The target was the YcgL domain-containing protein EDC23_2505 from Thiohalophilus.

Target sequence: MNAVSCYVYRSRRKPGTYVYLPVENDWSDVPEHIQQILGETEQFLELALTPERQLALCTGADVIAAIQEQGFYLQMPPGDKSVTSL

Starting nanobody: EVQLVESGGGLVQPGGSLTLSCAASGFSVSNAILAWYRQAPGKKRELVAGIDLDGDTFYADSVKGRFTISRDNAKNSVYLQMNSLRAEDTAVYYCAALYFSPSPSGSNKLYWGQGTLVTVSS

This is the structural model for those sequences.
């Protein structure tokens, strides 16, 4: 099983913005400017990710790769694709 | 390929001014969270200034009122205007970007430039 434990925090200041961490409440790998942007956060959920997991805006593979390379994954609100016609 | 190239560093007297530039290639700065960091010899790298996707800026307390970060999407560049420079501002300054790939890929990645040296000497 290639699942990776993740702890998801949401930003109160920037709705729709989430950060995924591999260790609960361990922000040491998150650059300070990213923490400044997030402001106050709260734990939103805890989950086990596989690379094949489909998330709203990405895949489990995207999150796992970012965690392995840089120690966190930042999810921003989606682009404005919902208004592409009419 | 993604690159961040800083320029504009040099030797300046206390009270002087410098403008640092960071030219980005391989991505649009409009799709990145951008920052300037600095590292003095024997010290850890520290945040100086940042600008988010919405254009909101933030500064370290030690530089507020003296430094200004800005972004020019047309030139694909980020700048740091440094005024009223002090000896303690002496450091290598690094440009950083957290770039967000266009959909459907949700990947994002942190990039660093190679740095530009600023020396403030009386």
């Amino acid at each position: 099983m290639n699942a990776v434990s993740c702890y998801v925090y949401r930003s109160r200041r920037k709705p729709g913005t989430y950060v995924y961490l591999p260790v609960e409440n361990d922000w040491s790998d998150v650059p300070e400017h990213i923490q400044q942007i997030l402001g106050e956060t709260e734990q939103f959920l805890e989950l086990a990710l596989t690379p094949e997991r489909q998330l709203a805006l990405c895949t489990g593979a995207d999150v796992i790769a970012a965690i392995q390379e840089q120690g966190f994954y930042l999810q921003m609100p989606p682009g404005d694709k919902s208004v592409t016609s009419l | 390929e993604v690159q961040l190239v800083e320029s504009g560093g040099g030797l300046v007297q206390p009270g002087g001014s410098l403008t640092l530039s960071c030219a980005a290639s391989g991505f649009s700065v409009s799709n990145a969270i951008l920052a300037w960091y600095r590292q003095a010899p024997g010290k850890k790298r520290e945040l100086v200034a940042g600008i988010d996707l919405d254009g909101d800026t933030f500064y370290a307390d030690s530089v507020k009122g003296r430094f200004t970060i800005s972004r020019d999407n047309a030139k694909n560049s980020v700048y740091l205007q440094m005024n009223s420079l002090r000896a303690e501002d002496t450091a290598v300054y690094y440009c950083a970007a957290l770039y967000f790939s266009p959909s459907p890929s949700g990947s994002n990645k942190l990039y660093w430039g190679q740095g530009t040296l600023v020396t403030v000497s009386s």

All structures and binding outcomes described here were predicted by computation, and none was measured in an experiment.

The first step, S105D/S107T (numbered sequentially along the chain), was predicted to be damaging. Both serines lay in the binder's CDR3 loop and grazed target Asp62, with Ser107 also brushing target Tyr73. After the swaps, the binder could not be placed reliably. Repulsion between the new aspartate and target Asp62 was one possible cause, though the branched threonine may also have mattered. The starting sequence remained the working design.

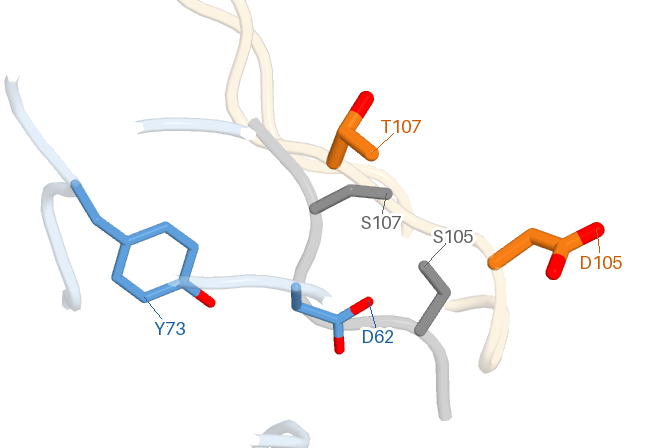
S105D and S107T beside target Asp62 and Tyr73, with old side chains in gray, new ones in orange and target residues in blue. Dashes in these pictures mark polar contacts in a single prediction; the discussion ignores those that don't recur across predictions.

Next came I33V/S107N/N108S, predicted to be severely damaging. In the binder, CDR1 Ile33 had rested against target Ile34 and Ile37, while Asn108 had met target Tyr73 and hydrogen-bonded to the backbone of target Leu74. Shortening both side chains may have loosened the hold on helix and strand together, but no dependable complex emerged to show this.

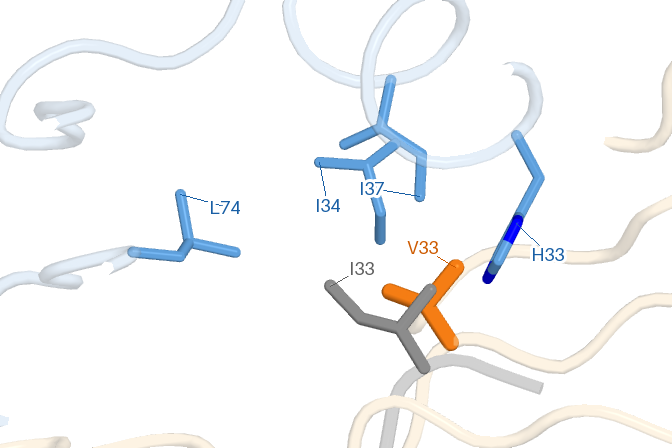
I33V with target His33, Ile34, Ile37 and Leu74.

The pair S30R/F58V was predicted to be advantageous and was carried into the working design. In CDR2, Phe58 had covered His33, Gln36 and Ile37 on a target helix, and the smaller valine kept the latter two. In CDR1, Arg30 brushed target Ser82, where serine had made no lasting contact. Elsewhere, binder Ile33 lost target Ile37, and binder Gly106 lost its backbone hydrogen bond to target Tyr73. The contacts did not explain the gain, and neither swap could be credited alone.

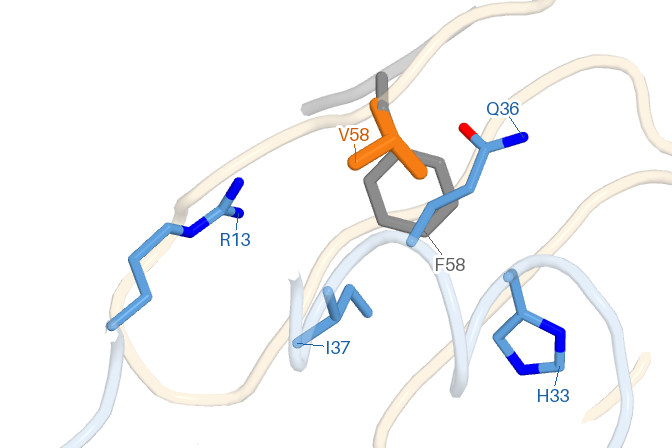
F58V with target Arg13, His33, Gln36 and Ile37.

On this new background, V58N/S105G/S107T was predicted to be highly damaging. No convincing binding arrangement remained. Neither CDR3 serine had held a steady contact, whereas binder Val58 had leaned on target Gln36 and Ile37. A polar asparagine may have suited that partly hydrophobic patch poorly, although the other swaps could also have disturbed CDR3.

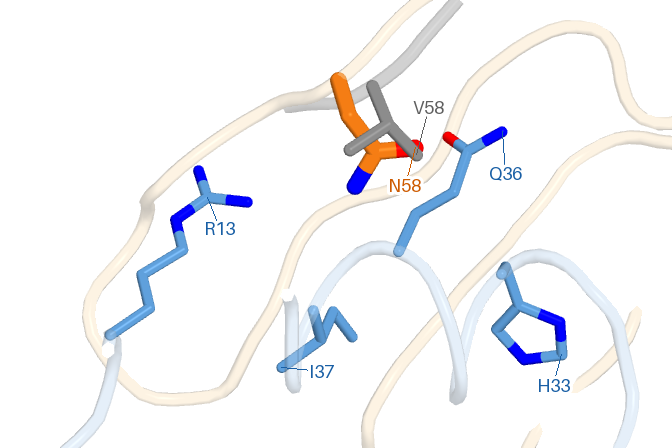
V58N beside target Arg13, His33, Gln36 and Ile37.

For N31Y/L98V/S107Q, the predicted effect was severely damaging. Leu98 in CDR3 had nestled among target Ile34, Phe72 and Leu74, while Asn31 in CDR1 had only skimmed target Val83. Valine, one carbon shorter than leucine, may have left the hydrophobic cluster underfilled, but the variant's placement was too uncertain to tell.

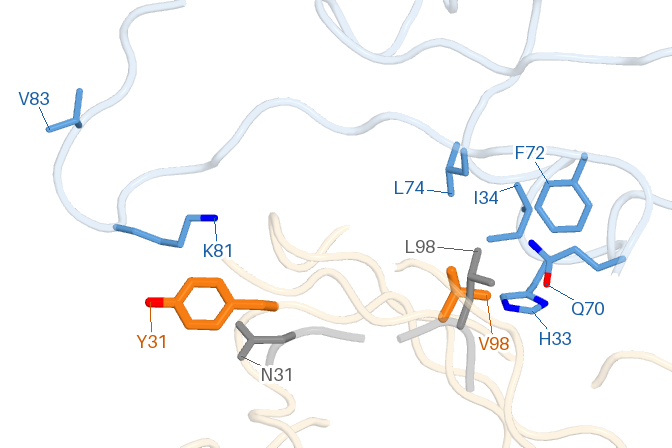
L98V and N31Y with target Ile34, Phe72, Leu74 and Val83.

The step L34T/D56N/G106I was predicted to be damaging. Asp56 in CDR2 had formed a salt bridge with target Lys14, which the neutral asparagine only grazed. Binder position 34 stayed in faint contact with target His33, and binder Ile106 found no steady partner. The nanobody shifted, bringing its Asn108 against target Leu74 and taking its Val58 off target Ile37. The lost charge pair was a plausible contributor.

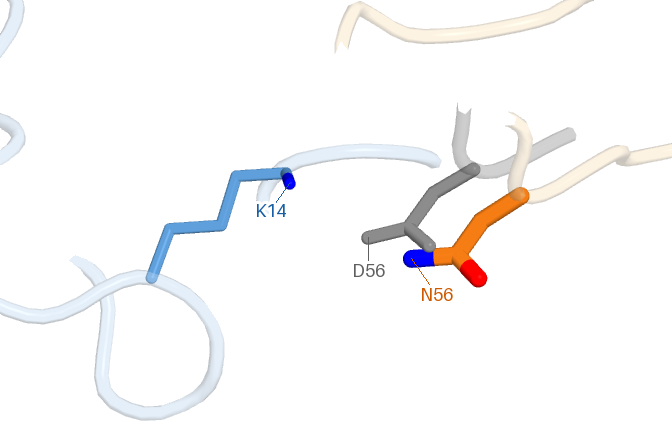
D56N next to target Lys14.

Together, P102Q/G106Y/L110Q were predicted to be damaging. Several contacts appeared: binder Tyr106 lay against target Leu57 and made hydrogen bonds with target Tyr73 and Met76, and binder Asn108 bonded to target Gln70. However, binder position 102 lost a light touch on target Thr84, and binder Gln110 kept the backbone bond to target Gln70 but gave up leucine's packing against target Pro31. That nonpolar contact, or the loop shape set by proline and glycine, may have been worth more than the additions.

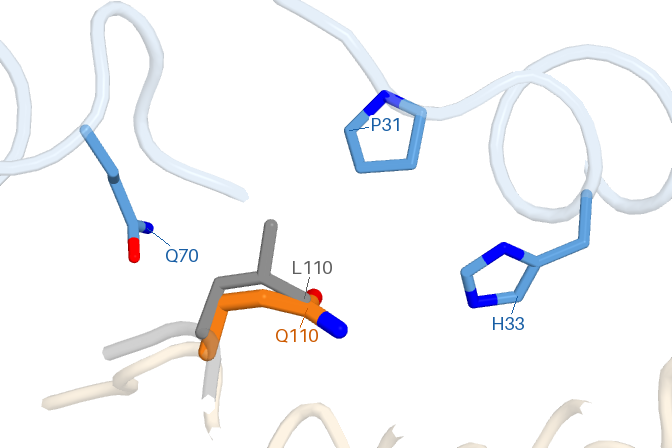
L110Q with target Pro31, His33 and Gln70.

The swaps D54Y/Y59T/S105R were predicted to be tolerated, with essentially no change, and were not retained. Asp54 in CDR2 had paired with target Lys14 but also sat near the like-charged target Asp80. Tyrosine instead lay against target Met76 and Asp80 and hydrogen-bonded to the backbone of target Pro77. New packing and relief of repulsion may have offset the lost salt bridge. The other swaps altered only marginal contacts, and binder Asn108 gained a bond to target Gln70.

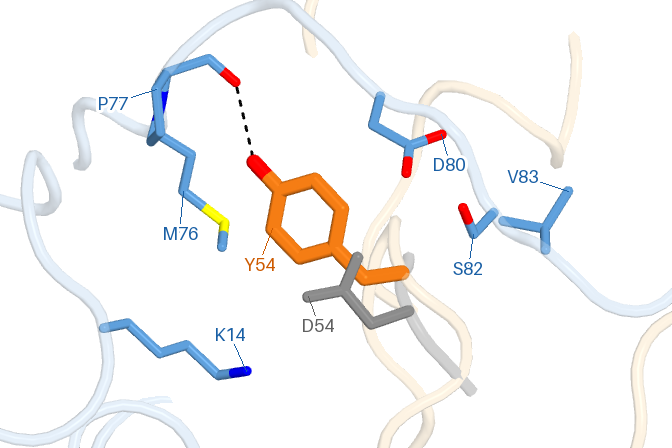
D54Y among target Lys14, Met76, Pro77 and Asp80.

A damaging effect was predicted for V58Y/S107T. Binder Tyr58 kept valine's contact with target Gln36 but lost target Ile37, and binder Thr107 brushed target Asp62 and Tyr73. Binder Ile33 regained target Ile37, and hydrogen bonds formed to target Tyr73 and Gln70, without rescuing the design. The variants at binder position 58 were consistent with a preference for a compact nonpolar side chain, although both the asparagine and the tyrosine had arrived with S107T.

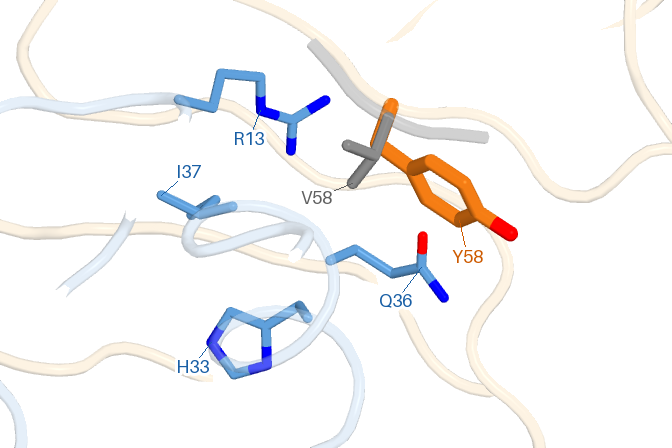
V58Y alongside target Arg13, His33, Gln36 and Ile37.

Introducing N31Y/K109Y was predicted to be strongly damaging. Lys109 in CDR3 had lain along target Glu69 and formed a salt bridge with it, which tyrosine could not reproduce. That loss may explain why no credible complex was found, but N31Y had also been present in an earlier step that ended the same way.

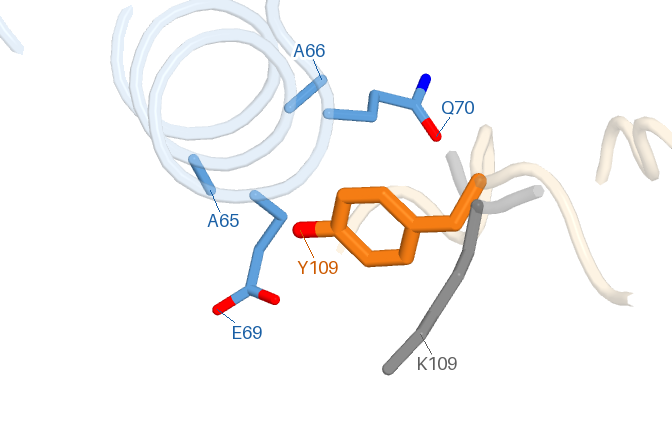
K109Y with target Ala65, Ala66, Glu69 and Gln70.

With A35Y/S107M, the change was predicted to be severely damaging. The small Ala35 of CDR1 had sat directly against target His33, whereas binder Ser107 had lacked a steady partner. A tyrosine ring probably needed more room than the target helix allowed, though there was no trustworthy structure in which to check.

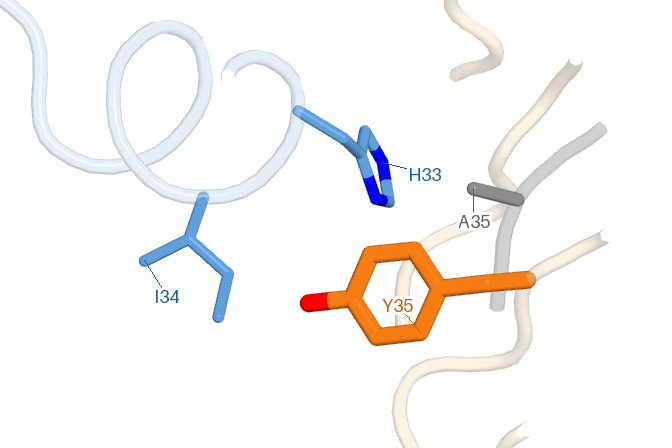
A35Y beside target His33 and Ile34.

The combination S28A/N108Q/K109R was predicted to be highly advantageous and gave a new working design. Binder Asn108 had only grazed target Ala66 and Gln70. Glutamine, longer by one methylene, hydrogen-bonded to target Gln70, lay against target Tyr73 and Leu74, and bonded to the Leu74 backbone. Binder Arg109 preserved the salt bridge with target Glu69, and binder Ala28 made no lasting contact. In addition, framework Leu47 reached target Gln36, and binder Gly106 recovered its bond to target Tyr73. Glutamine's ability to span helix and strand was the likeliest explanation, although it was not tested alone.

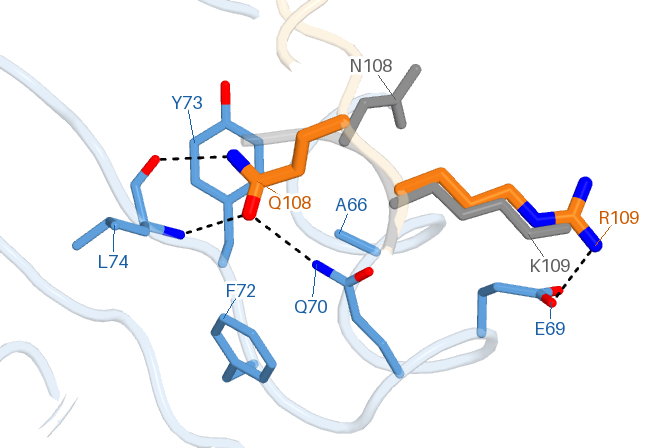
N108Q and K109R with target Glu69, Gln70, Tyr73 and Leu74.

Against that design, P102L/S107N was predicted to be strongly damaging. Pro102 in CDR3 had rested on target Val83, whereas leucine met target Lys81. Binder position 107 lost its slight contact with target Asp62, and the bond from binder Gly106 to target Tyr73 disappeared. Removing proline's backbone constraint may have changed how the loop lay.

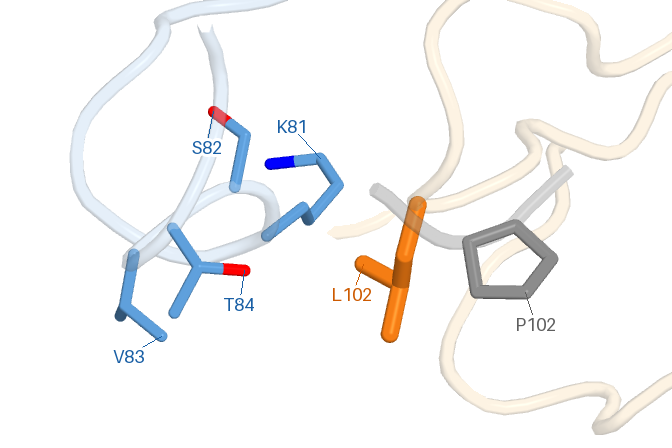
P102L with target Lys81, Ser82, Val83 and Thr84.

The step A28G/L98P/S107F was predicted to be severely damaging. Binder Leu98 had pressed against target Phe72 and Leu74, and the variant had no reliable placement. Proline could have removed that packing and distorted the base of CDR3, while the bulky Phe107 may have crowded the loop further along.

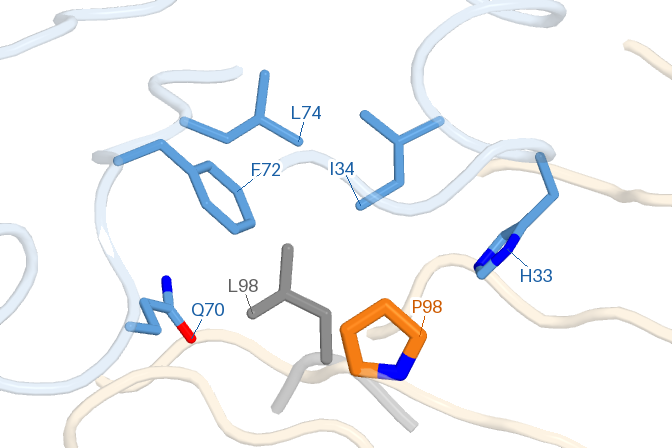
L98P among target His33, Ile34, Gln70, Phe72 and Leu74.

When N31S/P102Y was tried, it was predicted to be damaging. Binder Asn31 had skimmed target Ser82 through Ser85, whereas serine brushed only Val83 in that stretch. Binder Tyr102 exchanged proline's contact with target Val83 for packing against target Leu57 and a bond to the backbone of target Met76. Binder Ile33 also reached that methionine, but binder Leu110 lost target Pro31. The new contacts apparently did not repay the rearrangement.

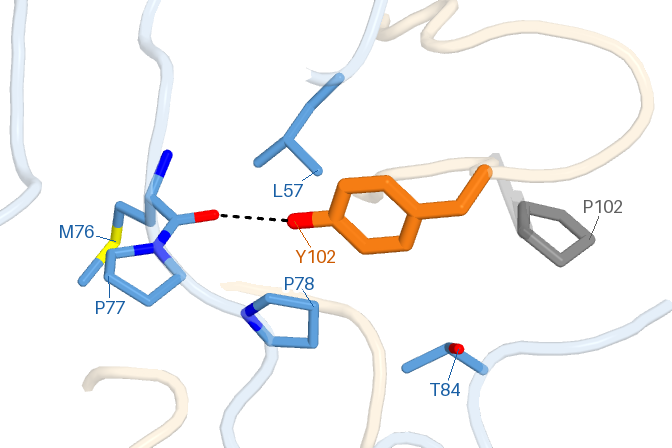
P102Y, with the old binder laid onto the new pose, near target Leu57, Met76, Pro77, Pro78 and Thr84.

The swaps R30S/G106R/S107G were predicted to be damaging. Binder Arg106 kept the backbone bond to target Tyr73, lay against target Leu57 and Cys58 and bonded to the Leu57 backbone, but lost glycine's bond to target Asp62. Binder Ser30 gave up light contacts with target Val83 and Thr84, while binder Gly107 still grazed target Asp62. The contacts gave no clear explanation, though the loop may have needed glycine's backbone freedom at position 106.

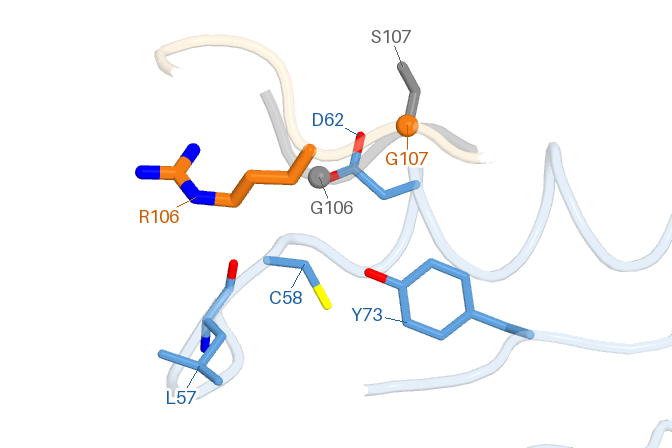
G106R and S107G with target Leu57, Cys58, Asp62 and Tyr73.

The best design overall carried S28A/S30R/F58V/N108Q/K109R. It was predicted to bind far better than the starting nanobody, with moderate confidence in its modelled interface.

Final sequence: EVQLVESGGGLVQPGGSLTLSCAASGFAVRNAILAWYRQAPGKKRELVAGIDLDGDTVYADSVKGRFTISRDNAKNSVYLQMNSLRAEDTAVYYCAALYFSPSPSGSQRLYWGQGTLVTVSS

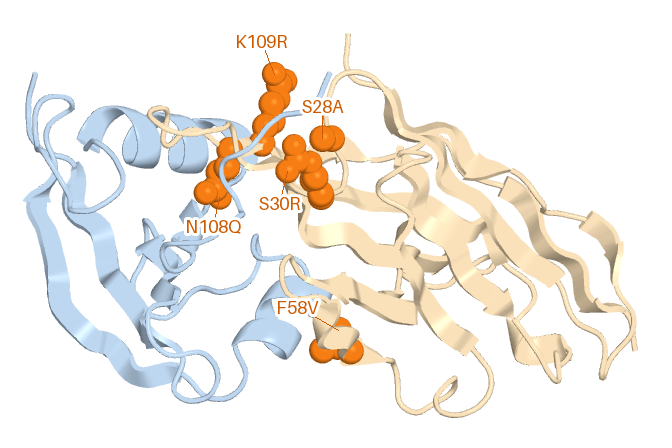
The whole final complex, with the target in pale blue, the binder in pale orange and side chains that differ from the start as orange spheres.

The predictions favored a binder that fitted closely against the target helix from Glu32 to Ile37, using nonpolar Ile33 and Leu47, small Ala35, compact Val58 and hydrogen-bonding Tyr37. Hydrophobic binder residues Leu53, Leu98 and Phe100 covered target Phe72, Leu74 and Met76, and binder Leu110 covered target Pro31. Of these binder residues, Tyr37, Leu47, Leu53 and Phe100 were never varied. Around this core, the favored design placed its aspartates 52, 54 and 56 by target Lys14, with tyrosine tolerated at 54. It also set a positive charge at binder position 109 against target Glu69, and used Gln108 to reach both target Gln70 and the backbone of target Leu74.

The predictions disfavored binder variants with bulk at 35, a shorter side chain or proline at 98, a polar side chain at 58 or 110, or no charge at 56 or 109. Every step that replaced binder Pro102, Gly106 or Ser107 was also predicted to be damaging, even when it added contacts. Because swaps always came in groups, these preferences remained inferences, but they pointed toward preserving the shape of CDR3 while refining the reach of side chains already facing the target.